# Mutating a nanobody against uroporphyrin-III C-methyltransferase

The starting design was a 126-residue nanobody, modelled with its CDR3 loop lying against uroporphyrin-III C-methyltransferase from Methanobacteriaceae.

Target sequence: MIRIKKAYQSPAQKDGYRIMVDRVWPRGVSKQRLKMDAWLKDVAPSHDLRRWLTQNSQKWEEFKIKYKEELKDKTEFLNQILELEREKETVTLVYTSGNTEHNSAIVLKEVLDELKS

Starting design: QVQLVESGGGLVQAGGSLRLSCAVSGRTFRIQVVGWFRQAPGKEREFVAGIRWKTGSSYVADSAKGRFTISRDNAKNSVYLQMDSLKPEDTALYYCAATNAILSNPVLEEQLIDYWGQGTQVTVSS

Structure prediction before any mutation:
Amino acid sequence: MIRIKKAYQSPAQKDGYRIMVDRVWPRGVSKQRLKMDAWLKDVAPSHDLRRWLTQNSQKWEEFKIKYKEELKDKTEFLNQILELEREKETVTLVYTSGNTEHNSAIVLKEVLDELKS
Amino acid sequence: QVQLVESGGGLVQAGGSLRLSCAVSGRTFRIQVVGWFRQAPGKEREFVAGIRWKTGSSYVADSAKGRFTISRDNAKNSVYLQMDSLKPEDTALYYCAATNAILSNPVLEEQLIDYWGQGTQVTVSS
């Protein structure tokens, strides 16, 4: 099972293995409070794509297409997440964005779920 | 418990070389990355180099690229920092550090570190 959770929400046992999937460490959160087991910075959107989204915040569907295109070159890290899910049964993708509906972790989960089917 | 013990620091002339060693002992099976940080007087501690414990893939920070090399010896459970073409700006307390976190590359950040060594002094005179 692949879950998504905001870095600022309290960790729970049901989160299973916690994977940080953003490039930026969450402000004011210690390692002990974050309880991450992995930090896969390179699976996150590129700096250029993050900058593009900042300038094009209304273009969520375009962002999804662009990020899915980037993920085609990140198969190693996608497979690493899927292997952790098989081993741990539950992984949680931890993200730092304030937007709970339009963030990169949603797209990442969508791609991972497609690879499992 | 994991312990990290540095050695090999000292005084060296500019342009010289030193080899730092980090002996890794204890329950090492969870260790993912071992590396080096340094802290010059009055400055923040900064990342120098890291190496994946099991595979040996490595990364050297830009400030040391081309001059420093990180390596490991699995038989001795040790990590080495070879420092060549030393400059006075390399003067610092050098710390071995390790993390159990799985990382996409062997670049360490302080908030990730599970184990710290005590540090070994490197002084580069002009």

Binder I102 and S104 formed backbone hydrogen bonds along the target loop around W39. Binder Q111 and L112 rested on target W25, while binder E109 and D114 made salt bridges to target K31 and K41, E109 taking the latter.

All structures and outcomes came from computation, and none from experiment. Numbering is sequential along each chain, not by an antibody scheme. Residues belong to the binder unless assigned to the target.

## Trial 1: Q111V + L112D

Q111 lay against target W25, and L112 against target W25, M36 and W39. Predicted binding was greatly reduced, and the variant could not be placed reliably. Burying aspartate in a hydrophobic patch was a plausible cost, although the mutations were not separated.

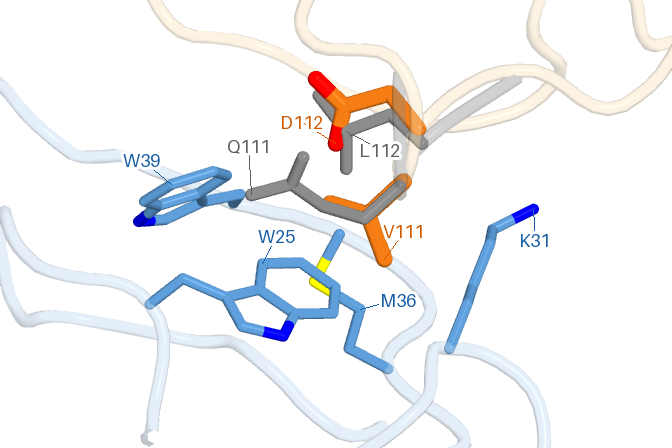
Q111V + L112D laid onto the earlier pose near target W25, M36 and W39, with old side chains gray, new ones orange and target residues blue. The close-ups each come from a single predicted structure, whose polar contacts are dashed; some don't hold up in repeat predictions, and the text doesn't count them.

## Trial 2: S104H + N105Y

Both original residues hydrogen-bonded to target D42, and S104 also touched target L40 and F77. The variant was much less likely to bind, by the model. No dependable pose emerged; the two rings may have disrupted the polar contacts around target D42.

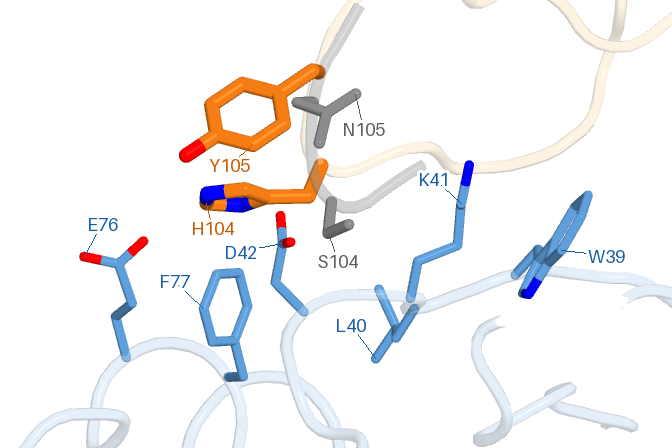
S104H + N105Y near target L40, D42 and F77.

## Trial 3: A101F + I102L

A101 grazed target D37, while I102 contacted target Y17 and A38. Predicted binding was essentially unchanged, so neither mutation was kept. F101 spread across target W25, K31 and M36 through W39, but position 102 lost target Y17 and Q111 lost target W25. Gains and losses may have cancelled.

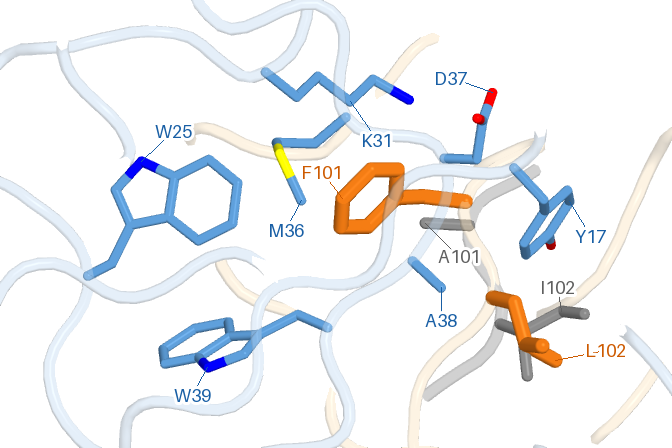
A101F + I102L among target Y17, W25, K31 and M36 through W39.

## Trial 4: Q111E

The neutral amide beside target W25 became a carboxylate. Predicted affinity decreased. The pose was uncertain, but since the two side chains are similar in size, charge beside the aromatic ring was the likely problem.

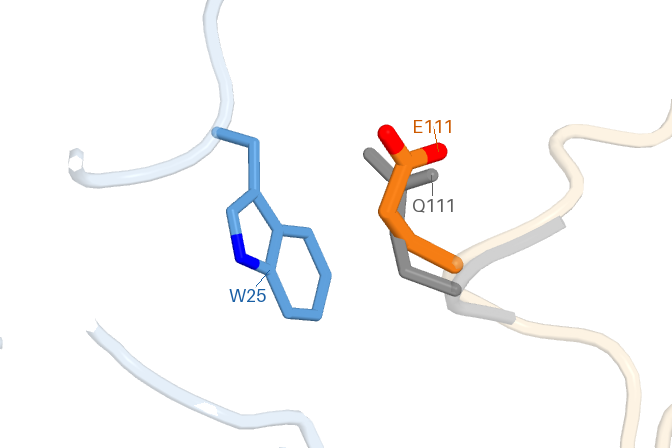
Q111E beside target W25.

## Trial 5: L112H

Histidine replaced the leucine nestled among target W25, M36 and W39. The variant underperformed in silico and had no reliable placement. A polar ring probably suited this hydrophobic patch less well than leucine.

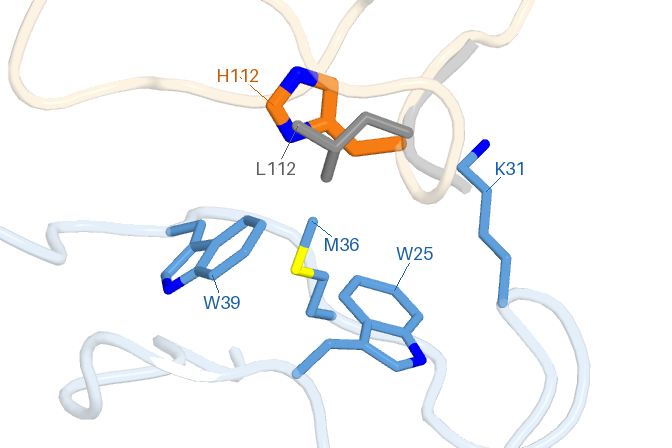
L112H near target W25, M36 and W39.

## Trial 6: S104Y

S104 sat against target L40 and F77 and hydrogen-bonded to target W39, K41 and D42. With tyrosine, the design was predicted to bind far worse. Its pose was unresolved. Lost serine bonds or a poor fit in this version of the loop could have been responsible.

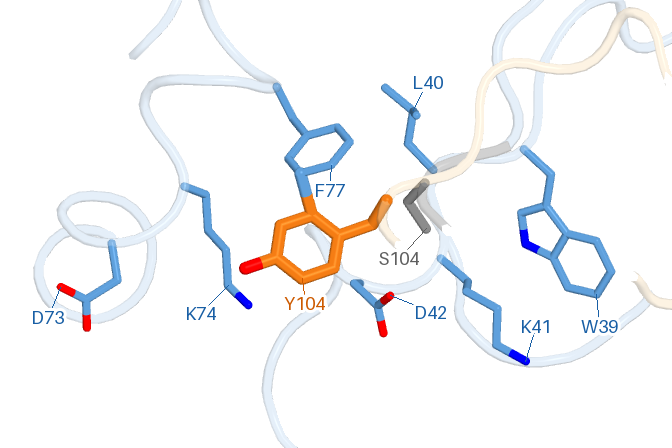
S104Y near target L40, D42 and F77.

## Trial 7: N105D + E109L

N105 hydrogen-bonded to target D42; E109 leaned on target W39 and paired with target K41. Predicted binding was reduced, leaving no trustworthy structure. Either an acid facing target D42 or the missing salt bridge could have contributed.

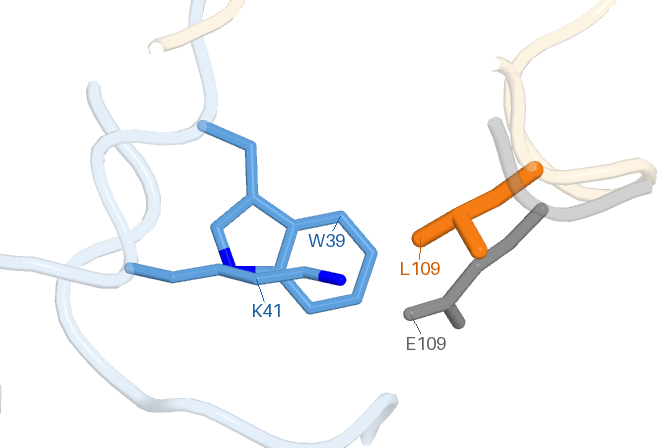
E109L beside target W39 and K41.

## Trial 8: R52N

R52, in CDR2, had no consistent contact with the target. Predicted affinity increased with asparagine, and this variant replaced the start as the working design. N52 made no lasting contact either, so the contacts did not explain the gain.

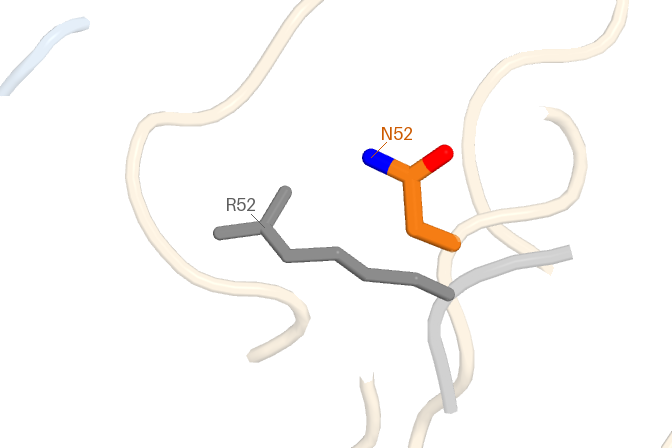
R52N, with no target residue close enough to draw.

## Trial 9: I102Y + S104F

I102 touched target Y17 and A38, and S104 touched target L40, D42 and F77. The pair performed about as well as the working design in silico and was set aside. Y102 hydrogen-bonded to target Q80, while F104 reached target I19, L40, F77, Q80 and L84. A ring could therefore fit at 104 in this context, perhaps compensating for the lost bonds to target D42.

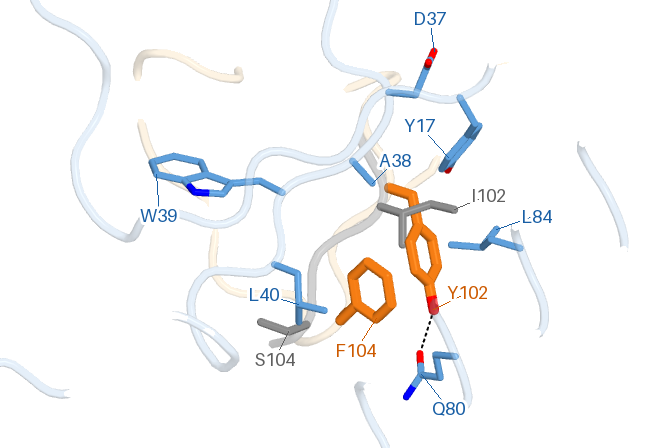
I102Y + S104F near target A38, L40, Q80 and L84.

## Trial 10: I102Y + E109D

I102 lay on target Y17 and A38, and E109 engaged target W39 and K41. Predicted affinity hardly moved, and the working design stayed. Y102 again bonded to target Q80, possibly offsetting the salt bridge that the shorter D109 failed to make. S104 also lost some contact with target D42.

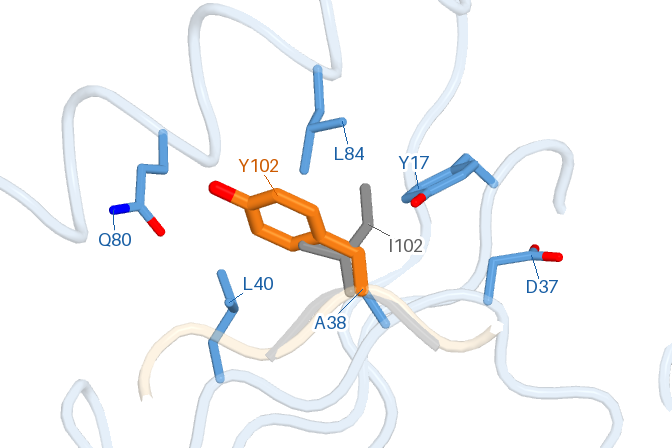
I102Y near target A38, L40 and Q80.

## Trial 11: I102L + S104G

These mutations replaced the isoleucine on target Y17 and A38 and the serine bonded to target D42. Predicted binding improved, and both were carried forward. L102 kept the backbone bonds to target D37 and W39 and exchanged target Y17 for target L84, while G104 only brushed the surface. Glycine may have let the loop settle around the leucine, but neither mutation could be credited alone.

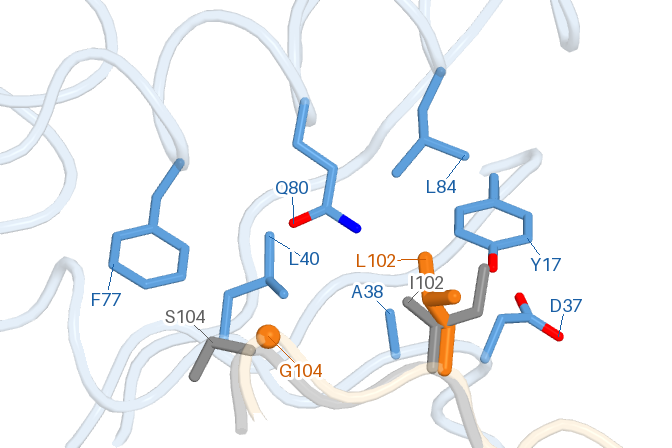
I102L + S104G near target Y17, A38, F77 and L84.

## Trial 12: A101P + E109P

A101 lightly touched target M36 and D37, and E109 held the salt bridge to target K41. Predicted affinity fell sharply, with no convincing pose. The prolines removed that charge and two backbone NH groups, and may also have distorted CDR3.

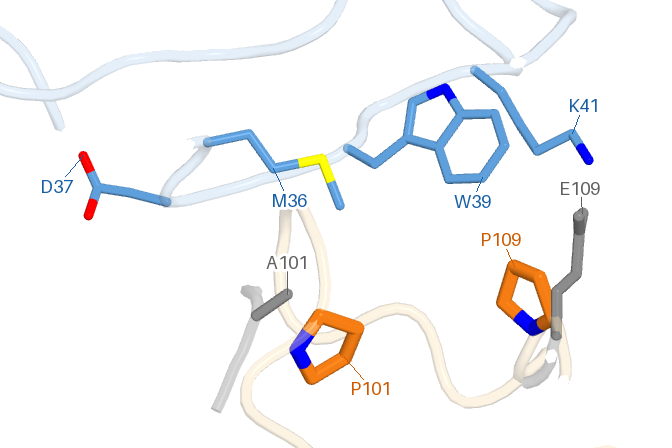
A101P + E109P laid onto the earlier pose near target M36, D37, W39 and K41.

## Trial 13: L103M + N105A

L103 skimmed target W39, L40 and Q80, while N105 bonded to target D42. This variant was predicted to bind worse. M103 settled against target W39, which apparently did not repay the hydrogen bond lost at 105.

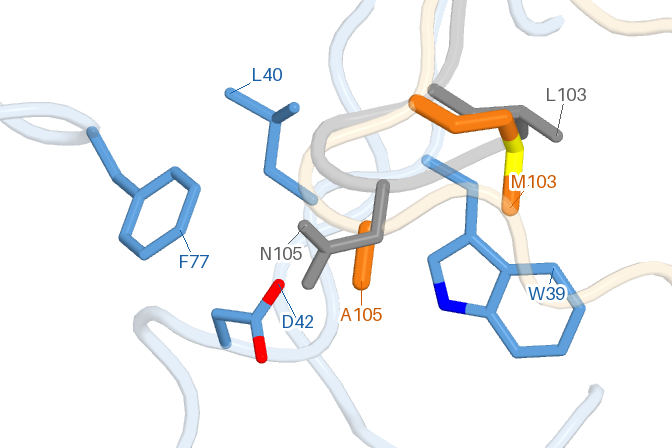
L103M + N105A near target W39, L40 and D42.

## Trial 14: L102I + Q111T

L102 contacted target A38 and L84, and Q111 contacted target W25. In silico, the variant underperformed by a wide margin. I102 returned to target Y17 at the expense of target L84, and T111 still met target W25. These modest shifts did not explain so large a loss.

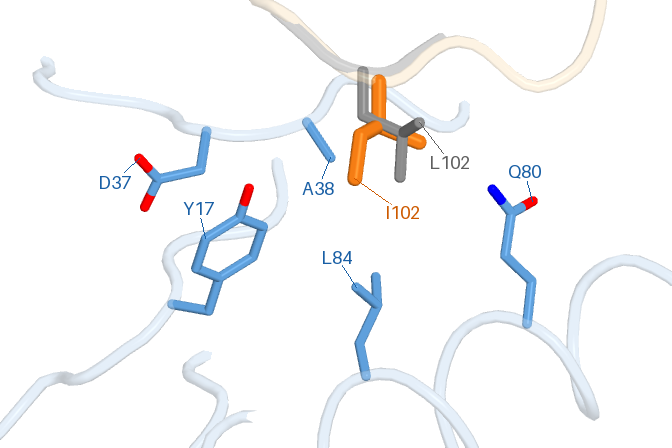
L102I near target Y17, A38 and L84.

## Trial 15: K54R + A101I

K54 in CDR2 had no persistent target contact, and A101 only just reached target M36 and D37. The model made this variant more likely to bind, and it became the working design. R54 remained unengaged, whereas I101 fitted against target K31, M36, D37 and A38. Filling that space was the likelier benefit, even though L112 lost target M36.

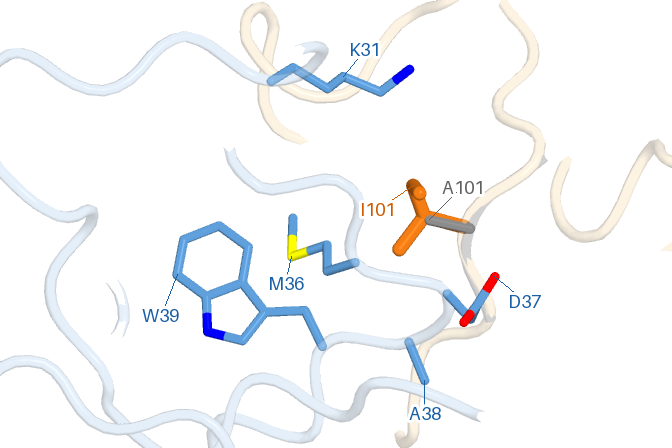
A101I among target K31, M36, D37 and A38.

## Trial 16: I101A + Q111E

I101 covered target K31 and M36 through A38, and Q111 lay on target W25. Predicted binding dropped steeply. A101 gave up most of that packing, although L112 regained target M36. E111 still touched target W25, where its charge probably added a penalty.

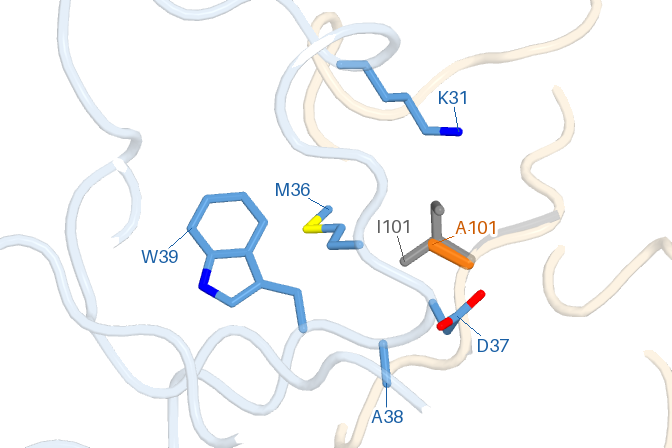
I101A near target K31, M36, D37 and A38.

## Trial 17: G104S + Q111E

G104 made faint contact with target W39, L40, F77 and Q80, while Q111 rested on target W25. Predicted affinity decreased. S104 recovered its hydrogen bonds, but E111 left target W25 and E109 lost its packing against target W39. The glutamate at 111, unfavorable alone in trial 4, could have accounted for the decline.

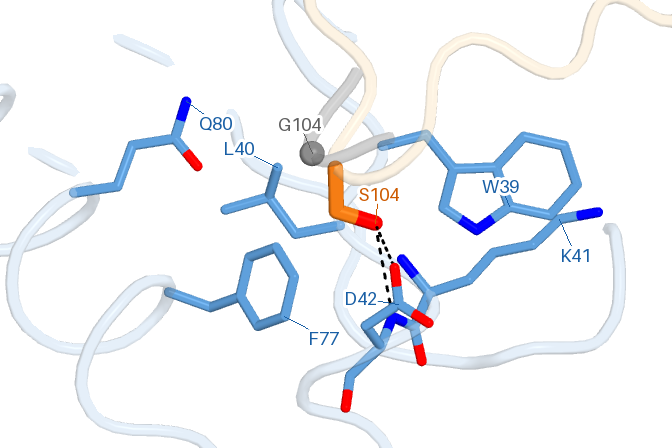
G104S near target W39, K41, D42 and F77.

## Trial 18: I101A

The isoleucine against target K31, M36, D37 and A38 reverted to alanine, with R54 retained. The result was predicted to bind worse. A101 kept only glancing contacts, supporting isoleucine's packing as a contributor in trial 15. The loss was smaller than in trial 16, which again counted against Q111E.

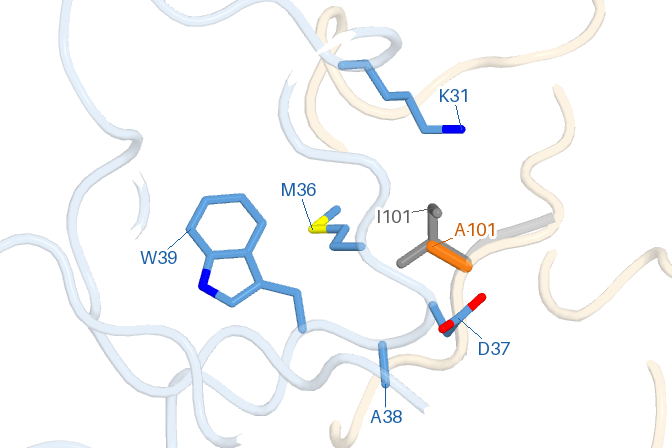
I101A beside target K31 and M36 through W39.

## The final design

The best design came from trial 15 and carried R52N + K54R + A101I + I102L + S104G. It was predicted to bind far better than the start, with a confidently modelled interface.

Final sequence: QVQLVESGGGLVQAGGSLRLSCAVSGRTFRIQVVGWFRQAPGKEREFVAGINWRTGSSYVADSAKGRFTISRDNAKNSVYLQMDSLKPEDTALYYCAATNILLGNPVLEEQLIDYWGQGTQVTVSS

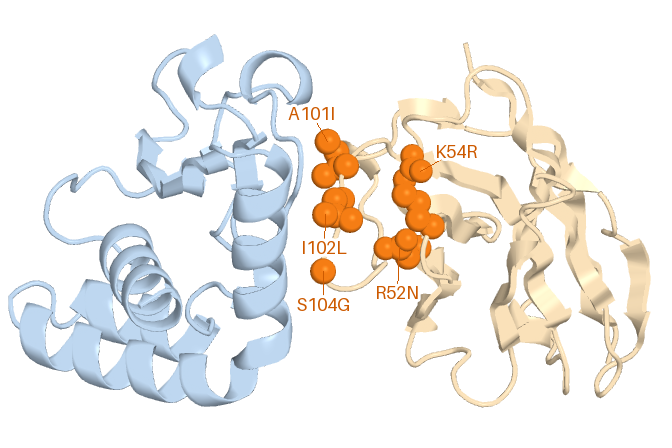
The final complex, with the target pale blue, the binder pale orange and side chains that differ from the start as orange spheres.

## What the predictions favor

The predictions favored a CDR3 that paired its backbone at 102 with target D37 and W39 and placed hydrophobic side chains nearby: isoleucine at 101 against target K31 and M36 through A38, leucine at 102 against target A38 and L84, and leucine at 112 against target W25 and W39.

Around these, the best model kept neutral Q111 on target W25, N105 hydrogen-bonded to target D42, and acids at 109 and 114 paired with target K41 and K31, respectively. D114 was never varied. Position 104 depended on context: glycine was favored alongside L102, phenylalanine was tolerated alongside Y102, and tyrosine alone fared very poorly. Asparagine at 52 helped without a direct contact.

The clearest things to avoid were negative charge at 111, a polar residue at 112 and shrinking 101 to alanine. Prolines at 101 and 109, β-branched residues at 111 and replacements for N105 also accompanied weaker predicted binding, though each was tested only with a second mutation.